# Substitutions in a minibinder against an XRE family transcriptional regulator

The target is an XRE family transcriptional regulator from Lactobacillaceae.

Target sequence: MRQFRKRKGMSQKELADGICTQATISLIEKKSKIPSMKIMMKICNRLGIRLSEVIIENDDQLYRTFKKN

Starting binder: SLSEEDKEILRLLSALRGSLKQMGVSVDDVAERIFDILKKAGDDEGLEIAEAIQEYMMKLLFRAIAIVERLMERVESSN

Modelled complex:
Amino acid sequence: MRQFRKRKGMSQKELADGICTQATISLIEKKSKIPSMKIMMKICNRLGIRLSEVIIENDDQLYRTFKKN
Amino acid sequence: SLSEEDKEILRLLSALRGSLKQMGVSVDDVAERIFDILKKAGDDEGLEIAEAIQEYMMKLLFRAIAIVERLMERVESSN
């Protein structure tokens, strides 16, 4: 997400405007927060990207949670 | 370019992607109501659990949608 935002010359505040808080963008880029579907779709639409370009390999945490439980 | 079979597969994959997105929107709507109830009740532990469940479901849906999109790209570039 950060790389696509920076290629467009956008600040985190500019990307967040009308979608969420700037702090939320920061947490998403740090992979500390999973956004709602509505927020993620709006972010991807503003950046002109597909989910497959953002959702790379952060499924280890999900699988570890499954295996623990 | 695209065969008739490839066009049908793309239509079906696009429909699946749309269904997954709508499922996520529905989860968002329900989760907002649950969060509001728990916040008003002051149930901080319940709120933490509900947020974790919502995030878990979003992770699954985002990955599923991304896989569908990668399949569509593969069909689009196949001869």
């Amino acid at each position: 997400m950060r790389q696509f935002r920076k290629r467009k010359g956008m600040s985190q505040k500019e990307l967040a405007d009308g979608i969420c808080t700037q702090a939320t963008i920061s947490l998403i880029e740090k992979k500390s927060k999973i956004p709602s579907m509505k927020i993620m779709m709006k972010i991807c639409n503003r950046l002109g990207i597909r989910l497959s370009e953002v959702i790379i390999e952060n499924d280890d945490q999900l699988y570890r949670t499954f295996k623990k439980n | 370019s695209l065969s008739e079979e490839d066009k049908e597969i793309l239509r079906l994959l696009s429909a699946l992607r749309g269904s997954l997105k709508q499922m996520g929107v529905s989860v968002d709507d329900v989760a907002e109501r649950i969060f509001d109830i728990l916040k008003k009740a002051g149930d901080d532990e319940g709120l933490e659990i509900a947020e974790a469940i919502q995030e878990y479901m979003m992770k699954l849906l985002f990955r599923a949608i991304a896989i569908v999109e990668r399949l569509m790209e593969r069909v689009e570039s196949s001869n």

All structures and substitution effects here are computational predictions, not measurements.

## 1. D28E, K59L, L60W, F62R

Binder D28 hydrogen-bonds to the backbone of target M37 and K38, K59 touches target I34, and L60 has no stable partner. Binder F62 sits among target I34, P35, M37, M40, L51 and I55.

This variant is predicted to be strongly affinity-reducing, and no reliable pose emerges. Burying arginine's charge in a hydrophobic pocket is a plausible cause, though the other substitutions may contribute.

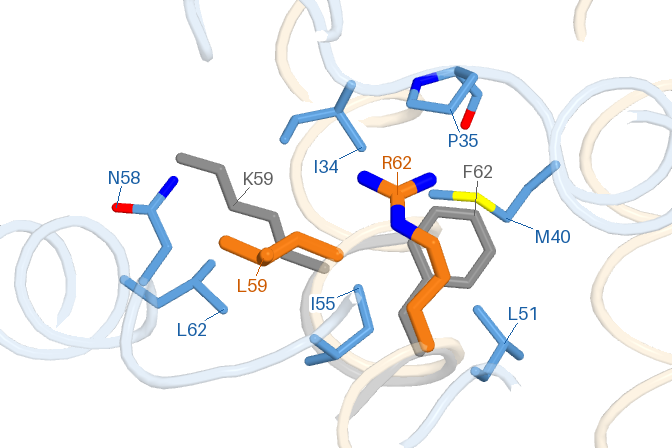
F62R and K59L overlaid on the earlier pose near target I34, M40 and L51, with old side chains gray, new ones orange and target residues blue. In every panel, a dashed line is a polar contact in that particular model; the text goes by what most predictions agree on, which may be fewer bonds.

## 2. Y56F, L60Y, F62Y, A66G

On the binder's second helix, Y56 and L60 make no lasting contact, F62 fills the pocket, and A66 rests against target S52 and I55.

Together, the substitutions sharply decrease predicted affinity. The binder's placement becomes uncertain. Tyrosine's hydroxyl may be costly to bury, while glycine removes a packing methyl group and tends to destabilize helices.

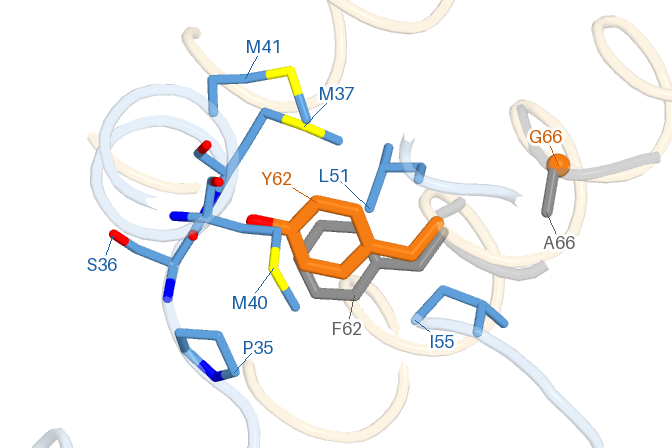
F62Y and A66G overlaid on the earlier pose near target M37, L51 and I55.

## 3. K21Q, Q54H

Binder K21, on the first helix, lies against target M41, while Q54 on the second grazes target S36.

Against the running best, this variant wins on predicted affinity, and both substitutions carry forward. Q21 still touches target M41, and H54 has no stable partner. Binder V25 gains target M37 and L60 gains target L62, although D28 loses some contacts and D29 loses its salt bridge to target K38. Neutral glutamine may suit a methionine neighbor better, but the contacts offer no clear explanation.

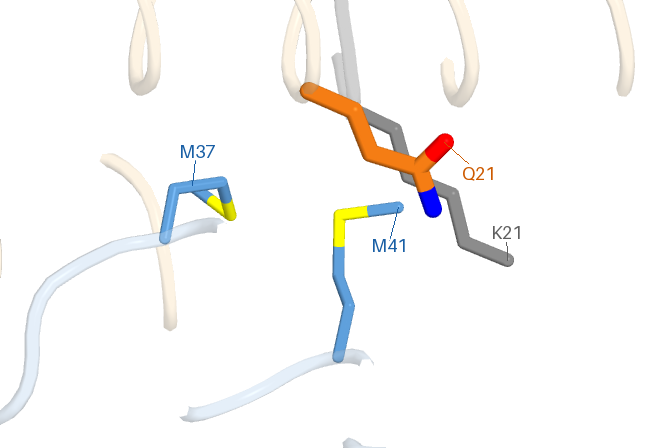
K21Q beside target M37 and M41.

## 4. Y56L, F62M, E69W, E76I

In the running best, Y56 touches target L62, F62 occupies the pocket, and E76 pairs with target R50. Binder E69 hydrogen-bonds to the backbone of target L51 and S52, and to the serine's side chain.

These substitutions are expected to weaken binding greatly. There is no dependable pose to inspect. Methionine lacks phenylalanine's rigid ring, and tryptophan cannot accept hydrogen bonds as glutamate does, so two anchors may fail together.

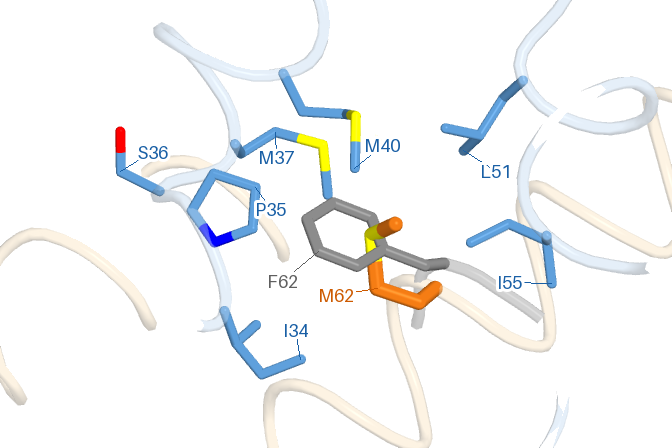
F62M overlaid on the earlier pose near target I34, M37, M40 and L51.

## 5. L20G, G24K, F62E, R70E

Binder L20 and G24 skim target M37, F62 sits in the pocket, and R70 touches target I56.

Relative to the running best, computed affinity is greatly lowered. The complex cannot be modelled with confidence. A carboxylate in the nonpolar pocket is the likeliest problem, and G20 may also loosen the binder's first helix.

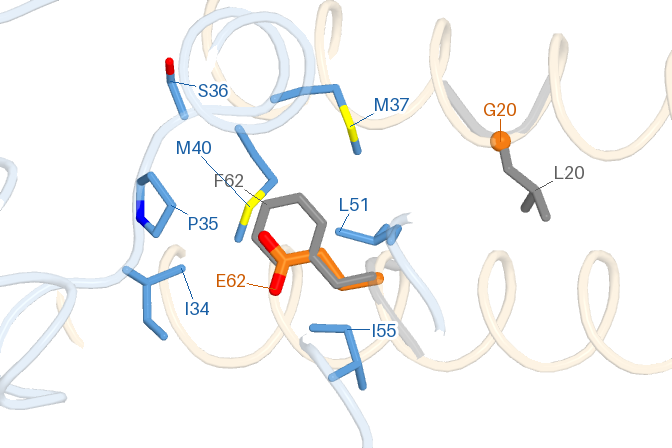
F62E and L20G overlaid on the earlier pose near target M37, M40 and I55.

## 6. D28S, E69D, R70L, E76Q

Binder D28 hydrogen-bonds to the target backbone at M37, and E69 does so at L51 and S52. Binder R70 touches target I56, and E76 pairs with target R50.

In the modelled complex, this is a strongly affinity-reducing change. S28 keeps its hydrogen bond, and L70 meets target S52, I56 and F66. However, D69 touches target S52 without hydrogen bonding, and Q76 drops the salt bridge. Aspartate, one methylene shorter than glutamate, probably cannot reach the backbone.

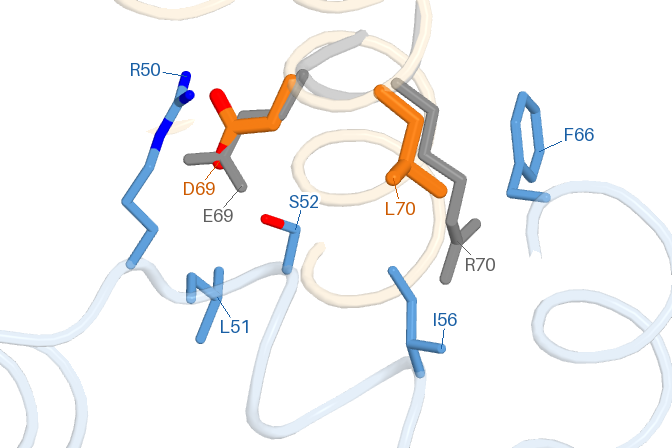
E69D and R70L near target L51, S52 and I56, with the old binder overlaid on the new pose.

## 7. V25L, E48R, I49R, K59M

Binder V25 contacts target M37 and K38, and K59 contacts target I34. Binder E48 and I49 have no regular partners.

The change increases the binder's predicted affinity, and all four substitutions join the running best. L25 adds target M41 to its contacts, M59 adds target L62 and F66, and binder D28 regains its hydrogen bond to the target K38 backbone. Neither arginine engages the target. Wider hydrophobic coverage probably helps, though no substitution is tested alone.

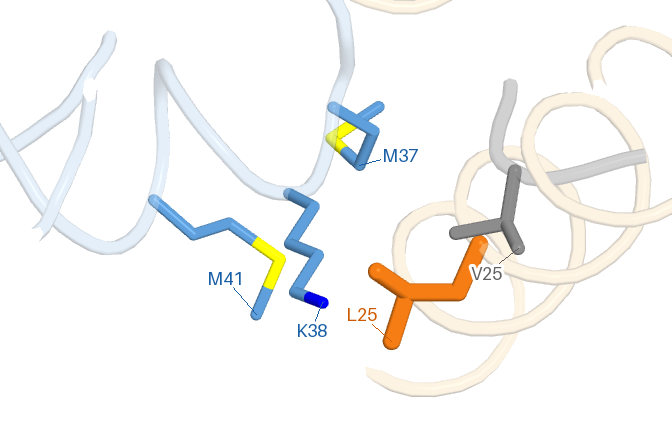
V25L beside target M37, K38 and M41.

## 8. Y56I, F62L, R63G, E69A

Binder Y56 now touches target F66, and R63 touches target Y63. Binder F62 holds the pocket and E69 its backbone hydrogen bonds.

This variant loses heavily to the running best on modelled affinity. Binder L62 reaches only target M37 and I55, and A69 touches target I56 without hydrogen bonds. Binder I56 disengages, while G63 merely brushes target L62. The thinner packing suggests that the pocket needs size and shape as well as hydrophobicity.

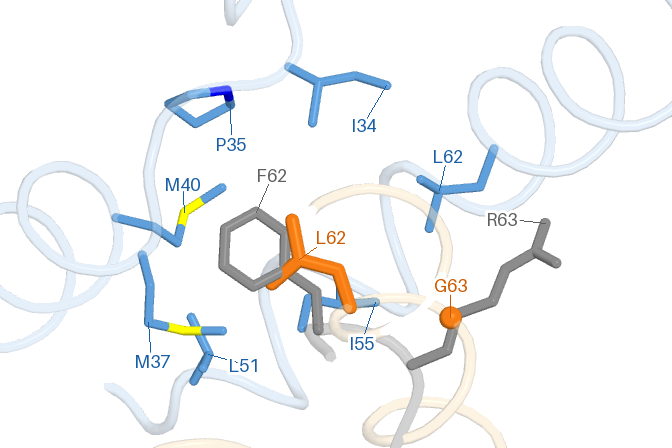
F62L and R63G near target M37, I55 and L62.

## 9. M23I, R63K

Binder M23 has no consistent target contact, while R63 leans on target Y63.

The pair is expected to leave binding about as is, and is not kept. I23 finds no partner, K63 grazes target I55, and binder E69 loses its packing against target L51. The arginine's contact appears dispensable.

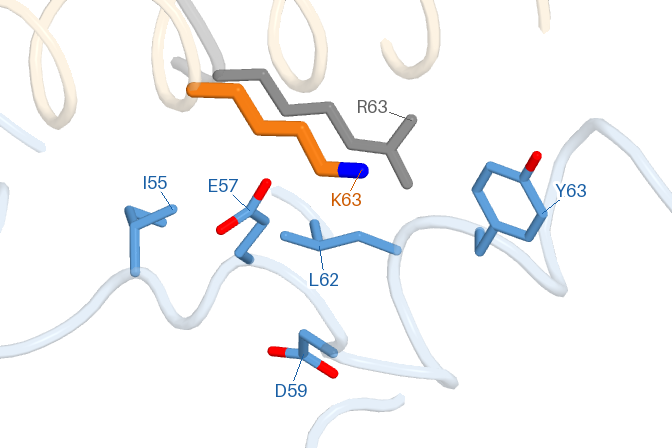
R63K near target I55, L62 and Y63.

## 10. V30A, M58I

Binder V30 does not engage the target, while M58 lies against target S36 and M37.

Predicted affinity is neither appreciably raised nor lowered, so the running best stands. A30 remains unengaged, and I58 keeps only target M37, which binder L61 no longer touches. This edge of the pocket seems to tolerate small packing changes.

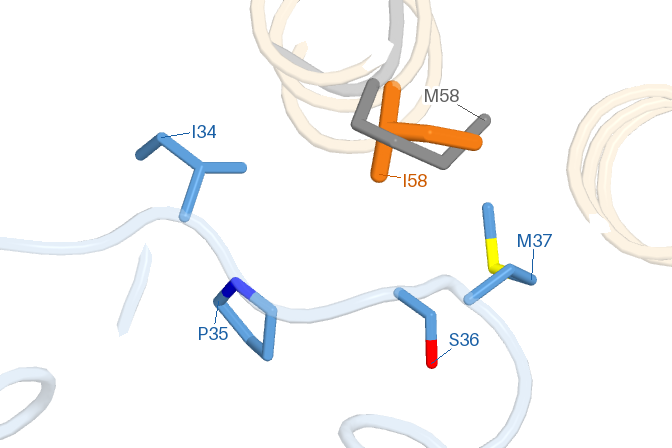
M58I near target S36 and M37, with the old binder overlaid on the new pose.

## 11. L20F, D28G, E55R, M59F

Binder L20 skims target M37, and D28 bonds to the backbone of target M37 and K38. Binder E55 and M59 touch target I34, with M59 also reaching target L62 and F66.

The variant is computed to be strongly affinity-reducing. G28 loses its contacts, F20 and R55 touch only lightly, and F59 retains just target I34. Lost backbone hydrogen bonds and reduced packing could both contribute.

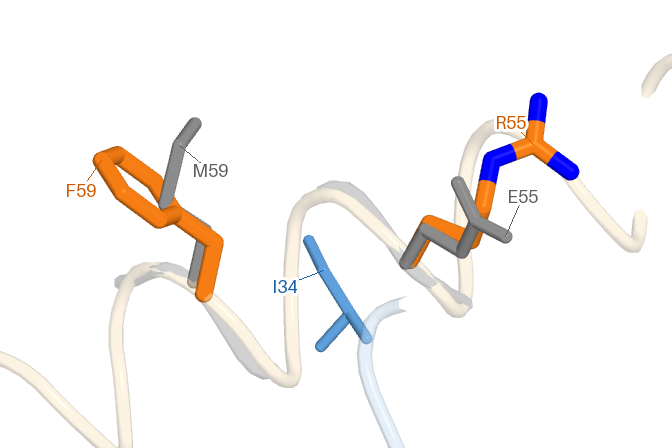
M59F and E55R near target I34, with the old binder overlaid on the new pose.

## 12. G46A, M59Y, F62Y, R70K

Binder M59 spans target I34, L62 and F66, and F62 fills the pocket. Binder G46 has no partner, and R70 makes only glancing contacts.

These substitutions decrease predicted affinity. Y62 stays in the pocket and hydrogen-bonds to the backbone of target P35, S36 and M37. Y59 keeps only target L62, K70 meets target S52, and binder L25 and D28 lose contacts. The new hydrogen bonds apparently fail to repay hydroxyl burial and the losses nearby.

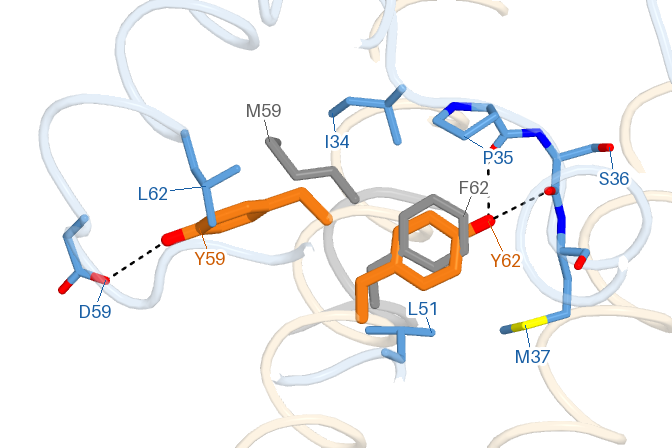
F62Y and M59Y near target P35, S36, M37 and L62.

## 13. Y56W, E73I

Binder Y56 rests on target F66, and E73 forms a salt bridge with target R50.

This variant roughly ties with the running best on predicted affinity and is set aside. W56 preserves the aromatic contact, while I73 only brushes target R50 and S52. The salt bridge probably adds little, unless tryptophan compensates for its loss.

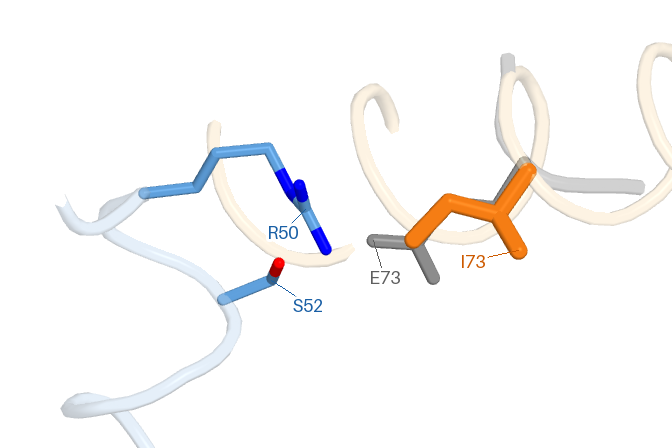
E73I beside target R50 and S52.

## 14. E55Q, E69S

Binder E55 touches target I34, while E69 lies against target R50 and hydrogen-bonds to target L51 and S52.

The pair is expected to weaken binding severely. Q55 grazes target K33 and I34, S69 hardly reaches target S52, and binder E73 loses its salt bridge. Serine is probably too short to replace glutamate, consistent with the other losses involving position 69, though E55Q may share the blame.

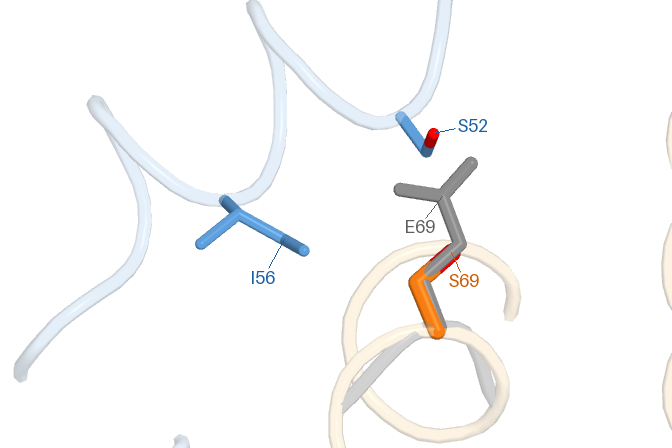
E69S near target S52 and I56, with the old binder overlaid on the new pose.

## 15. D28L, L61Y

Binder D28 hydrogen-bonds to the backbone of target M37 and K38, and L61 touches target M37.

Relative to the running best, modelled affinity is lowered. Y61 keeps its contact, and L28 sits against target S36 and K38 without hydrogen bonds. Aspartate likely caps the exposed backbone NH groups at the start of a target helix, which leucine cannot do.

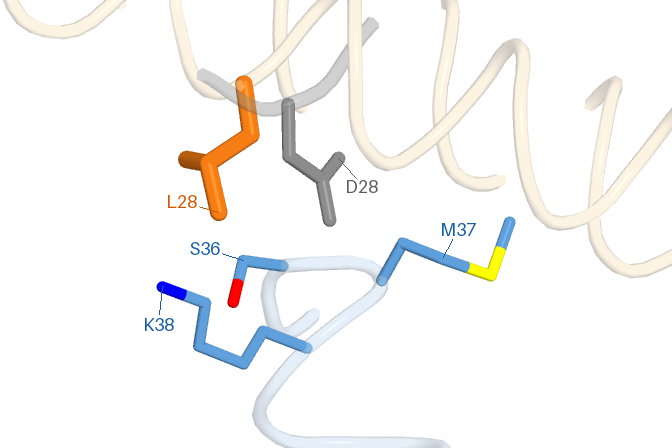
D28L beside target S36, M37 and K38.

## 16. M23I, E51Q, M58I, R63K

Binder M23 and E51 have no stable partners. Binder M58 contacts target S36 and M37, and R63 contacts target Y63.

This variant is predicted to be affinity-enhancing and becomes the running best. I58 now meets target I34 and K63 meets target L62, while I23 and Q51 remain unengaged. Only E51Q is new, as the others appear in the ties of variants 9 and 10. Either removing its charge or the combined repacking could explain the gain.

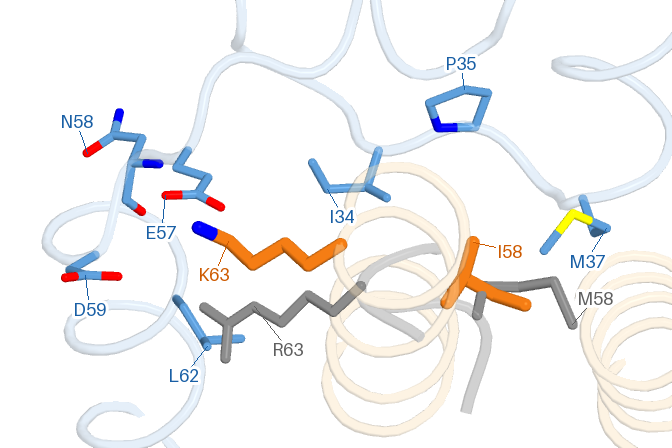
R63K and M58I near target I34, M37 and L62.

## 17. D6A, S77A

D6 and S77 lie near opposite ends of the binder chain, neither in lasting contact with the target.

The change does not appreciably alter predicted affinity and is not kept. Neither alanine gains a contact, as expected for positions outside the interface.

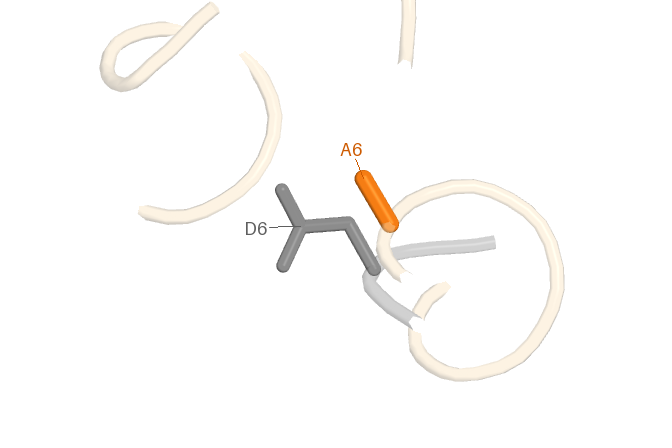
D6A, with no target residue close enough to draw.

## What the predictions favor

The best design is variant 16, predicted to bind far better than the start. It carries K21Q, M23I, V25L, E48R, I49R, E51Q, Q54H, M58I, K59M and R63K.

Final binder: SLSEEDKEILRLLSALRGSLQQIGLSVDDVAERIFDILKKAGDDEGLRRAQAIHEYMIMLLFKAIAIVERLMERVESSN

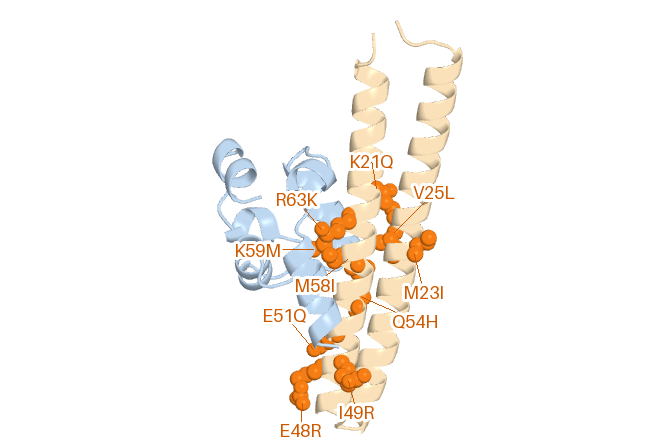
The final complex, with the target pale blue, the binder pale orange and side chains that differ from the start as orange spheres.

The predictions favor three binder anchors: phenylalanine at 62 to fill the hydrophobic pocket, glutamate at 69 to reach the backbone of target L51 and S52, and aspartate at 28 for the backbone of target M37 and K38. Every variant that changes one of them loses, although always alongside other substitutions.

Around these anchors, the favored binder has neutral Q21 and nonpolar L25 against target M41, I58 against target I34, and flexible M59 between target I34 and L62. Binder position 63 accepts lysine or arginine, and the salt bridge from E73 looks optional.

The predictions argue against charged, smaller or hydroxyl-bearing residues at binder position 62, shorter or nonpolar ones at 69, and loss of the hydrogen-bond acceptor at 28. More tentatively, they also disfavor aromatic rings at 59.